# Fitting a nanobody to the strands of a DUF3244 protein

A protein surface built from β-strands poses a mixed chemical problem. Oily side chains that favor burial lie next to charged and polar groups that give up water reluctantly, and a binder has to accommodate both. Here that surface belongs to a DUF3244 domain-containing protein from Bacteroidales, and the binder is a nanobody. The structures and binding outcomes that follow are all computer predictions, with nothing measured.

Target sequence, possibly one domain of the full protein: MMCFQIYAESKPSSNKNEGQQQLIRIFTSNSNRPRCPGRHLTCMYAGDHVTIDLPESISFAEIDIKDNETSVVTGVITYSDPTMYFESLSGSYDIFVITHSLDGTEQQYTATLNF

Starting nanobody: EVQLVESGGGLVQPGGSLRLSCVGSGRNYEYYAKGWYRQAPGQEPEFLARIYYNGRTEYADSVKGRFTISRDLAKSTVYLQMDYLKPEDTAVYYCNADLRFSDDDAWGQGTQVTVSS

A model of the two together, with the target as the first chain:
């Protein structure tokens, strides 16, 4: 089957203690849509941590959680240690993730998280 | 934060060699890209070499073939081997560590290299 253009829309979690969100890839080219499914990451989160389902091809990922334009938490995770902990957050934040593949490729993702 | 300490600078004759060392420490140090820069008086800083977490290296054209960046992961140390040194290589050499989302790059205090007869 040929690849179809698929919009990965995540439903907000209704779990008051936990959330789940799809991270949307940011492209630097003039493409505003992904061309193939399966390149998204899932972020599971609660007030004091985020966990990202990294593929084995990723050597490490950087995370930046922002309140508006201001970074409030930054850190690094790996495939084998994919959870970043922090002081509890509440409210709406933007998360930015850069994955660093074993081959040196970088990809950037973003989502809004509601703690 | 990441901390870096350079050593190995000194006086050397033209055509000679030196090896600079940069010992690093701090949270997430291993994930930072490490690099070397130099600055001569009155000049802008010049990028020389970088080694990434995955071991890949980059070199400025001005030093490619003469300078080699390497590392010893067990010692948290990055090296700059400098061969065929010329008087125009005279400068303060700085070790740098960089991560895309870090607030600031980490820099060492610098080590003087002087190439003179």
């Amino acid at each position: 089957m040929m690849c179809f253009q698929i919009y990965a829309e995540s439903k907000p979690s209704s779990n008051k203690n936990e959330g789940q969100q799809q991270l949307i890839r940011i492209f630097t080219s003039n493409s505003n849509r992904p061309r193939c499914p399966g390149r998204h990451l899932t972020c599971m989160y609660a007030g004091d941590h985020v966990t990202i389902d990294l593929p084995e091809s990723i050597s490490f990922a950087e995370i930046d959680i922002k309140d508006n334009e201001t970074s409030v938490v930054t850190g690094v995770i790996t495939y084998s240690d994919p959870t970043m902990y922090f002081e509890s957050l509440s409210g709406s934040y933007d998360i930015f993730v850069i994955t660093h593949s074993l081959d040196g490729t970088e990809q950037q993702y973003t989502a809004t998280l509601n703690f | 934060e990441v901390q870096l300490v350079e050593s190995g600078g000194g006086l050397v004759q033209p055509g000679g060699s030196l090896r600079l060392s940069c010992v690093g420490s701090g949270r997430n140090y291993e994930y930072y890209a490490k690099g070397w820069y130099r600055q001569a008086p009155g000049q802008e800083p010049e990028f020389l070499a970088r080694i990434y977490y995955n071991g890949r290296t980059e070199y400025a054209d001005s030093v490619k073939g003469r300078f080699t960046i390497s590392r010893d992961l067990a010692k948290s140390t990055v090296y700059l081997q400098m061969d065929y040194l010329k008087p125009e290589d005279t400068a303060v050499y700085y070790c740098n560590a960089d991560l895309r989302f870090s607030d600031d790059d980490a820099w060492g205090q610098g080590t003087q290299v002087t190439v003179s007869s």

Residues are numbered sequentially along each chain, not by an antibody scheme. Each trial alters the incumbent, the best design so far, and its changes are kept only if the result ranks better.

## 1. What does Y53N do in CDR2?

Y53N is predicted to destabilize the complex. The binder's Tyr53 rests against the target's Ser59 and Phe60, and with asparagine there, no reliable binding arrangement emerges. A small polar amide is probably a poor substitute for a ring beside a phenylalanine.

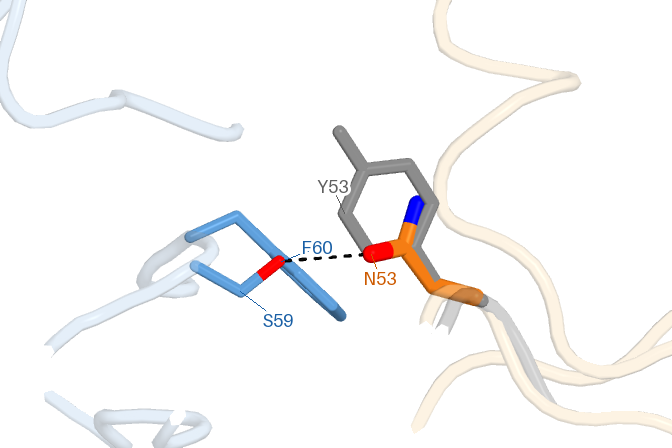
Y53N beside the target's Ser59 and Phe60, with the old side chain in gray, the new one in orange and target residues in blue. These views use one predicted model apiece and draw its polar contacts as dashes; the text follows the consensus of the predictions, so the two can differ.

## 2. How does Y32W/D104L fare?

The pair brings a large predicted loss. Neither Tyr32 in CDR1 nor Asp104 in CDR3 touches the target consistently, and the variant cannot be placed with confidence. Both changes add nonpolar surface, but the contacts do not explain the result.

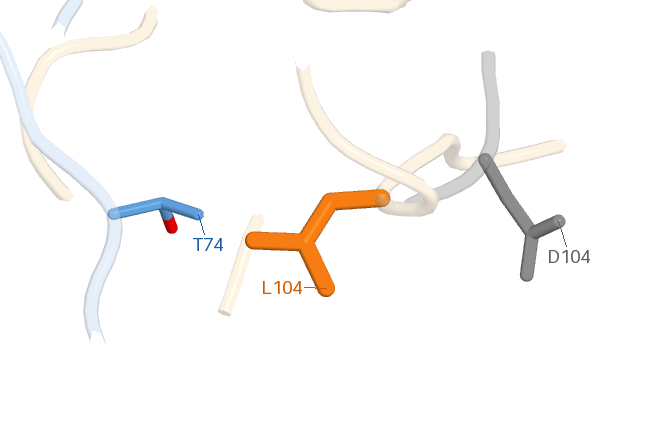
D104L near the target's Thr74.

## 3. What happens when L99F puts a ring in CDR3?

L99F ranks far worse. The binder's Leu99 lies against the target's Phe60 and Glu62, while the phenylalanine version has no dependable placement. Both side chains are hydrophobic, so the likely difficulty is the size and rigidity of the ring.

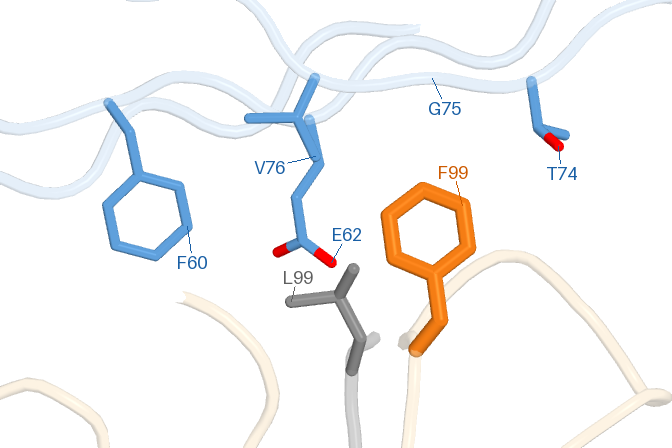
L99F among the target's Phe60, Glu62, Thr74, Gly75 and Val76.

## 4. How does L99H/F101E affect binding?

It is predicted to diminish binding sharply, and the binder's position becomes uncertain. Besides replacing Leu99, it removes the binder's Phe101, which hydrogen-bonds through its backbone to the target's Glu62 and touches Glu62, Ile63, Asp64, Phe96, Val97 and Ile98. A glutamate would plausibly suit neither the oily nor the acidic neighbors, though histidine may share the blame.

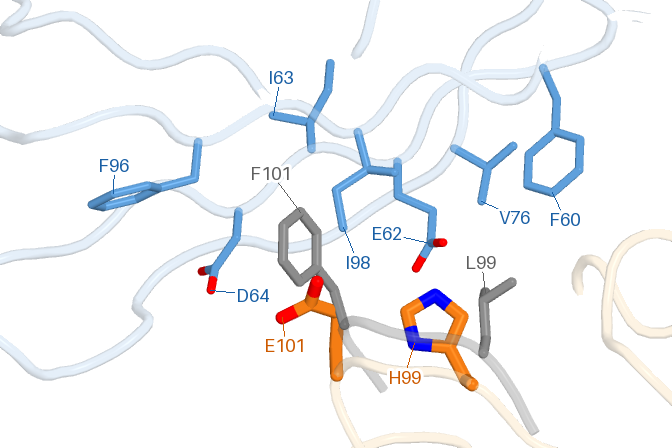
L99H/F101E laid onto the earlier pose, near the target's Phe60, Glu62, Asp64, Phe96 and Ile98.

## 5. And L99V/F101L at the same positions?

The predicted loss is again large, with no trustworthy complex to inspect. Both CDR3 side chains stay hydrophobic but shrink, which could loosen the fit around the target's Glu62. Nonpolar character alone seems insufficient for this pair of positions.

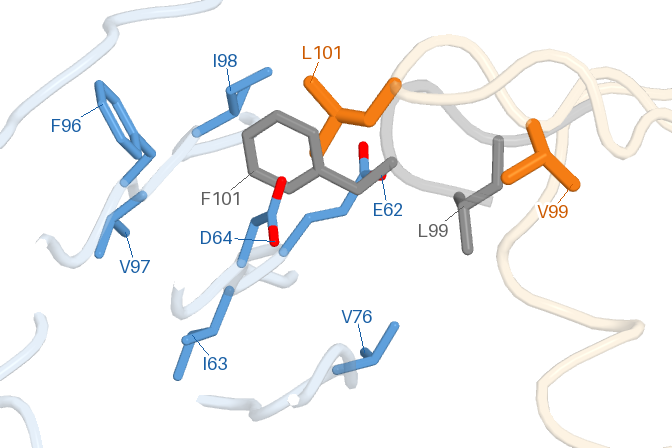
L99V/F101L laid onto the earlier pose, near the target's Glu62, Val76, Phe96 and Ile98.

## 6. What comes of A33G/D104L?

A33G/D104L is predicted to stabilize the complex and becomes the incumbent. CDR1 position 33 makes no steady contact before or after. In CDR3, however, Leu104 lies along the target's Ser71, Val72, Val73 and Thr74, which Asp104 did not engage. Leucine should suit this partly oily stretch, although glycine may contribute by freeing the backbone.

The whole binder also shifts. Its Arg27 gains a salt bridge to the target's Asp81, its Asn28 hydrogen-bonds to the backbone of the target's Val76, and its Tyr32 meets that same valine. In exchange, the binder's Tyr53, Leu99 and Phe101 lose, respectively, contact with the target's Ser59, contact with Phe60 and the backbone bond to Glu62.

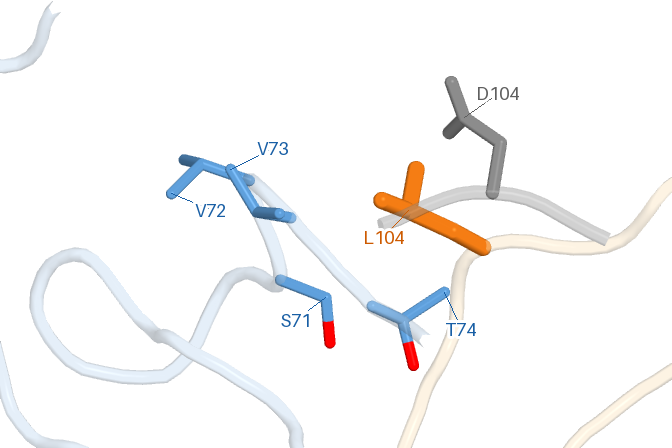
D104L along the target's Ser71, Val72, Val73 and Thr74, with the old binder laid onto the new pose.

## 7. What does Y32W do by itself?

Alone, Y32W ranks far worse. The binder's Tyr32 now leans on the target's Val76, and tryptophan leaves the binding geometry unresolved. The larger ring may be awkward in these surroundings. It could also account for trial 2, since D104L, the other change there, is part of the incumbent.

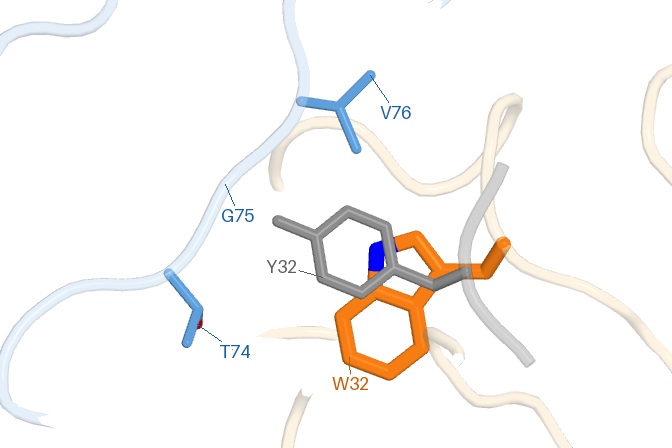
Y32W beside the target's Thr74, Gly75 and Val76.

## 8. How does Y31L/L104V compare?

A steep predicted loss follows, and no convincing arrangement is found. Tyr31 in CDR1 spans the target's Phe60, Val76 and Thr78, while Leu104 in CDR3 covers the target's Ser71 to Thr74. The smaller replacements may each cover less surface, but their effects cannot be separated.

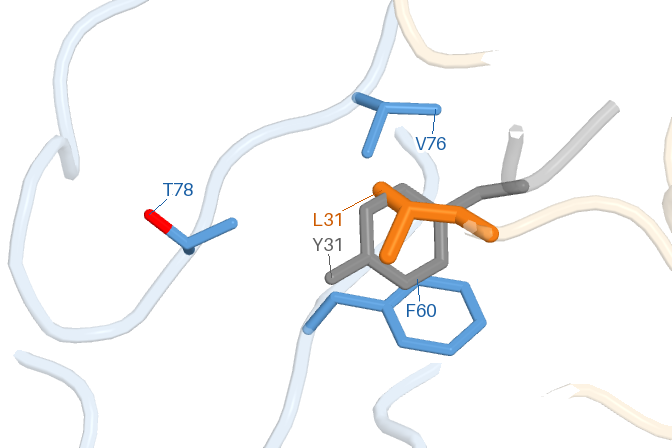
Y31L near the target's Phe60, Val76 and Thr78.

## 9. What is the effect of F101V?

F101V is predicted to boost binding and is carried forward. Since the shift, the binder's Phe101 has been making a backbone hydrogen bond to the target's Lys66 and touching Phe96, Ile98 and Gln108. Val101 restores the backbone bond to the target's Glu62 and nestles among Glu62, Ile63, Asp64, Phe96 and Ile98.

Valine is compact and favors an extended backbone, which may let the loop sit closer to the strand. That apparently outweighs the contacts lost between the binder's Arg100 and the target's Ile98, and between the binder's Asp103 and the target's Ser71.

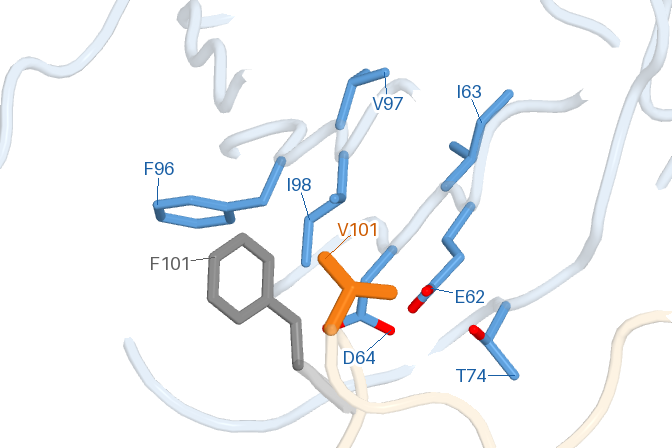
F101V among the target's Glu62, Ile63, Asp64, Phe96 and Ile98.

## 10. Where does Y53K/S102N rank?

It ranks far below the incumbent and has no reliable placement. Lysine replaces the CDR2 ring that meets the target's Phe60. Asparagine enlarges the CDR3 serine that touches and hydrogen-bonds to the target's Asp64 and Thr74. Either the added charge or the added bulk could be responsible.

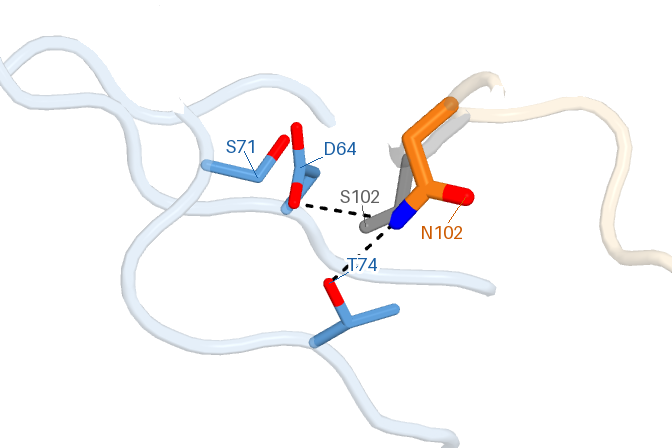
S102N near the target's Asp64, Ser71 and Thr74.

## 11. What follows from V101M/S102L?

These changes are predicted to destabilize the complex severely, leaving its structure in doubt. Methionine puts a longer chain where the binder's Val101 meets the target's Phe96 and Ile98. Leucine lacks the hydroxyl that the binder's Ser102 offers to the target's Asp64 and Thr74. Crowding and lost hydrogen bonds are both plausible causes.

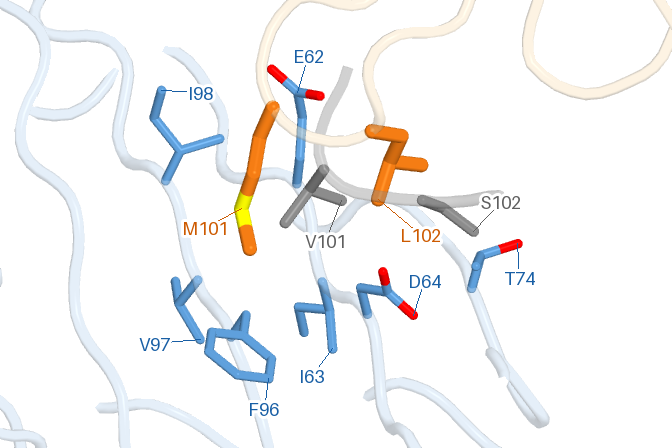
V101M/S102L near the target's Glu62, Asp64, Thr74, Phe96 and Ile98.

## 12. How does the design respond to Y29F/D98R?

The result is a predicted gain, and this variant takes over as the incumbent. Neither position 29 in CDR1 nor position 98 in CDR3 touches the target steadily, before or after, so contacts offer no explanation. Arginine might complement the target's acidic residues from a distance, or either change might alter loop shape.

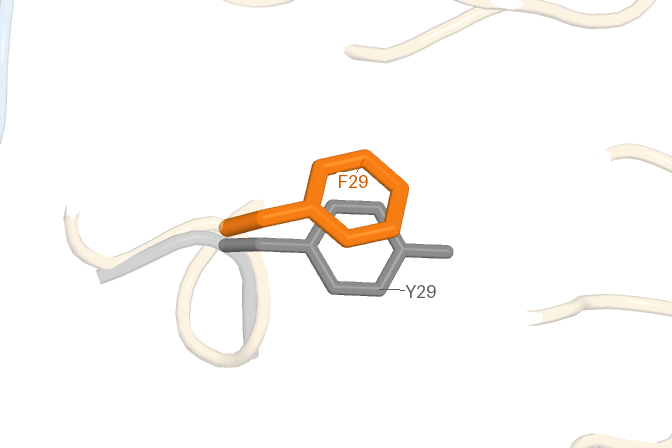
Y29F, with no target residue close enough to be drawn.

## 13. What does R100N/S102G do to the complex?

It is predicted to diminish binding greatly. Asn100 in CDR3 keeps the backbone bond to the target's Glu62 and adds further contact with it, but lacks Arg100's salt bridge to the target's Glu106. The binder's Gly102 holds only a backbone bond to the target's Asp64, giving up Thr74.

Nearby, the binder's Val101 loses the target's Ile63 and Phe96, and its Asp103 loses a salt bridge to the target's Lys66. The loop appears to loosen as a whole.

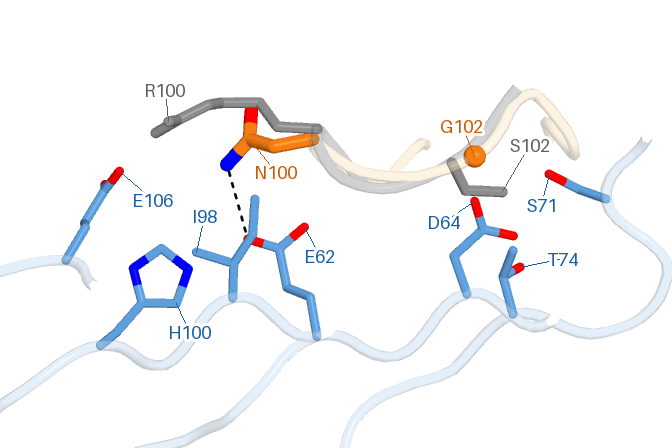
R100N/S102G near the target's Glu62, Asp64, Thr74 and Glu106.

## 14. How does R27S/S102N turn out?

This pair ranks much worse. Arg27 in CDR1 forms a salt bridge with the target's Asp81 and hydrogen-bonds to the backbone of Thr83, and serine does neither. Asn102 in CDR3 still hydrogen-bonds to the target's Asp64 and Thr74 but no longer rests against the threonine.

The binder's Asp103 also lets go of the target's Lys66 and Ser71, and its Leu104 leaves the target's Thr74. Asparagine may displace its neighbors even while keeping its own bonds, though the missing arginine could matter as much.

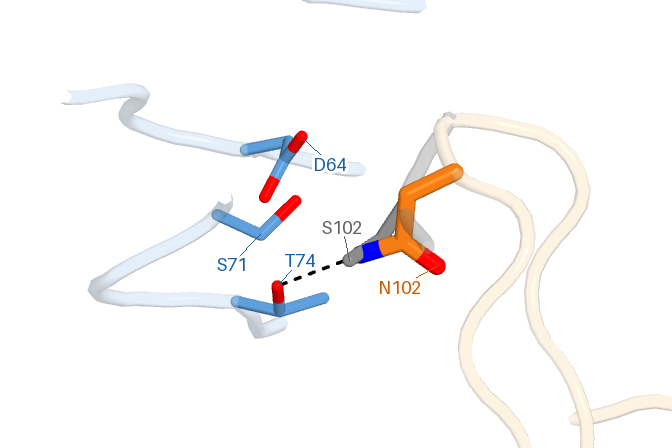
S102N beside the target's Asp64, Ser71 and Thr74.

## 15. What about D103E/L104Q?

The outcome is a large predicted loss. The binder's Asp103 has a salt bridge to the target's Lys66 and a backbone bond to Ser71, whereas Glu103, with the same charge, makes no lasting contact. The binder's Gln104 keeps the target's Ser71 but drops Val72 and Thr74.

Hydrogen bonds from the binder's Arg27 to the target's Thr83, and from its Ser102 to the target's Asp64, also disappear. The longer acid, the more polar neighbor or both seem to fit this stretch poorly.

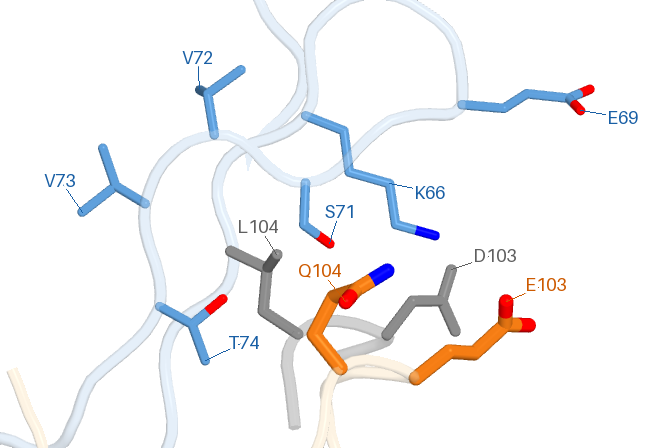
D103E/L104Q near the target's Lys66, Ser71, Val72 and Thr74.

## 16. Where does R100N/L104F leave the design?

It is predicted to destabilize the complex substantially. The binder's Asn100 again retains the backbone bond to the target's Glu62 without the salt bridge to Glu106. The binder's Phe104 has none of leucine's steady contacts, suggesting that a ring does not settle there. The binder's Ser102 and Asp103 also lose hydrogen bonds to the target's Asp64 and Ser71, respectively.

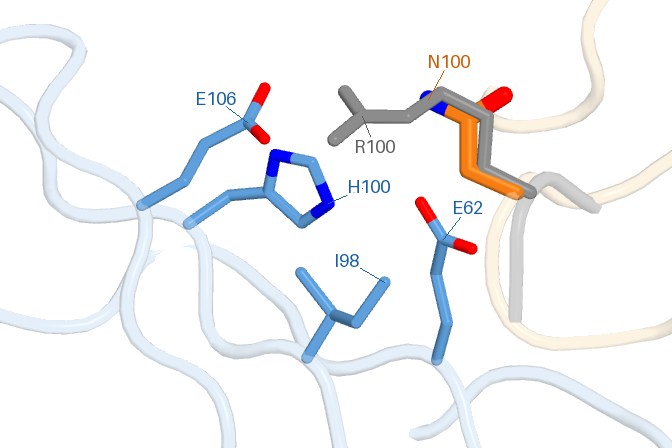
R100N near the target's Glu62, Ile98, His100 and Glu106.

## 17. How does Y31K/R100L perform?

The variant ranks far worse and cannot be positioned reliably. Lysine brings a charge to the CDR1 site facing the target's Phe60, Val76 and Thr78, while leucine removes the CDR3 charge paired with the target's Glu106. Each looks chemically mismatched, but neither is tested alone.

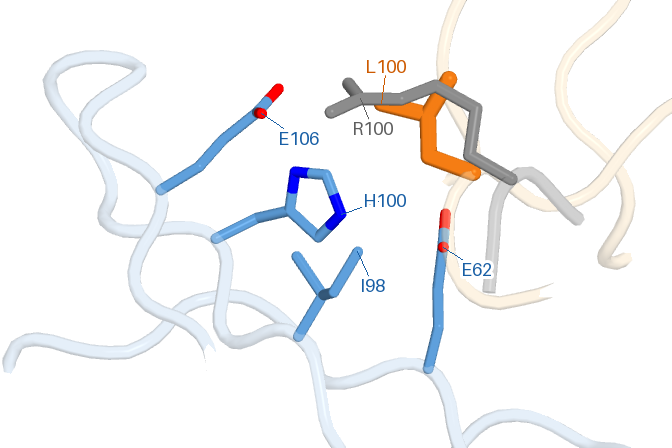
R100L near the target's Glu62, Ile98, His100 and Glu106.

## 18. What does Y32W/Y53P bring?

It brings a predicted loss, though a milder one than Y32W alone caused in an earlier incumbent. The binder's Trp32 touches the target's Thr74 instead of Val76, and the binder's Pro53 preserves contact with the target's Phe60. Tryptophan can therefore be accommodated in this background, but seemingly without improving on tyrosine.

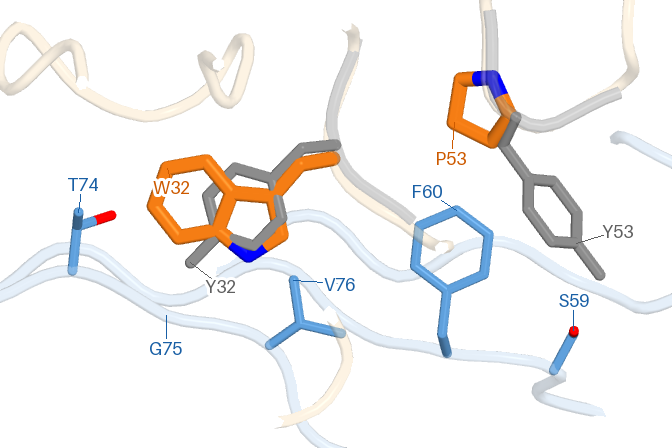
Y32W/Y53P near the target's Phe60, Thr74 and Val76.

## 19. What is the result of Y32E/V101L?

Y32E/V101L is predicted to diminish binding markedly, with no credible arrangement remaining. Glutamate puts a charge where the binder's Tyr32 meets the target's nonpolar Val76. Leucine extends farther than the binder's Val101 and may disturb the loop's fit along the target's Glu62. The pair does not reveal which matters more.

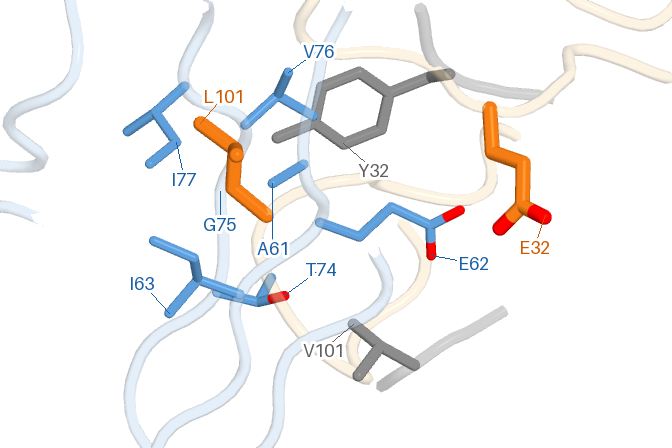
Y32E/V101L laid onto the earlier pose, near the target's Glu62, Ile63, Thr74 and Val76.

## What this target wants from a binder

The best design comes from trial 12 and carries Y29F/A33G/D98R/F101V/D104L. It ranks far better than the start, and its interface is predicted with confidence.

Final nanobody: EVQLVESGGGLVQPGGSLRLSCVGSGRNFEYYGKGWYRQAPGQEPEFLARIYYNGRTEYADSVKGRFTISRDLAKSTVYLQMDYLKPEDTAVYYCNARLRVSDLDAWGQGTQVTVSS

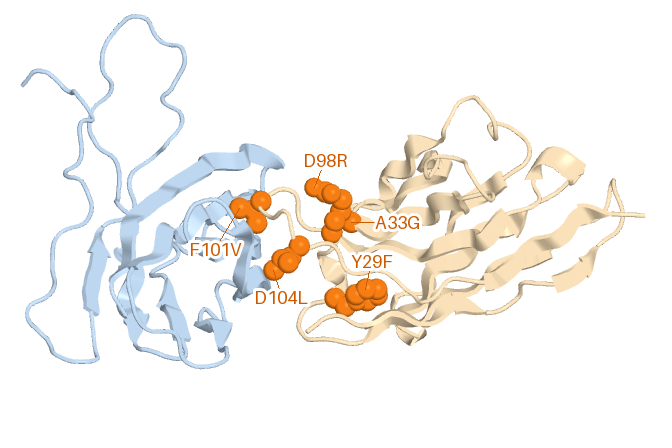
The final complex, with the target in pale blue, the binder in pale orange and the side chains that differ from the start as orange spheres.

The predictions favor a CDR3 that follows the target's strands closely. Its nonpolar positions are Leu99 against the target's Glu62, Gly75 and Val76, a compact Val101 against Phe96 and Ile98, and Leu104 along Ser71, Val72 and Thr74. Between them, Arg100 pairs with the target's Glu106, a small Ser102 bonds to Asp64 and Thr74, and Asp103 pairs with Lys66. The backbones of binder residues 100 and 101 both bond to the target's Glu62.

In CDR1 and CDR2, the favored design keeps tyrosines at 31, 32 and 53 over the target's Phe60, Val76 and Thr78. The binder's Asn28 bonds to the target's Val76 backbone, and its Arg27 reaches the target's Asp81. Phe29, Gly33 and Arg98 accompany predicted gains without steady contacts, so their roles remain uncertain.

The clearest changes to avoid, each tested alone, are phenylalanine at 99, tryptophan at 32 and asparagine at 53. Paired changes also argue, less decisively, against removing the salt bridges, replacing Ser102 or Leu104, and putting charges against the oily patches. Overall, the predictions favor side chains matched in size and polarity to their neighbors over added hydrophobic bulk.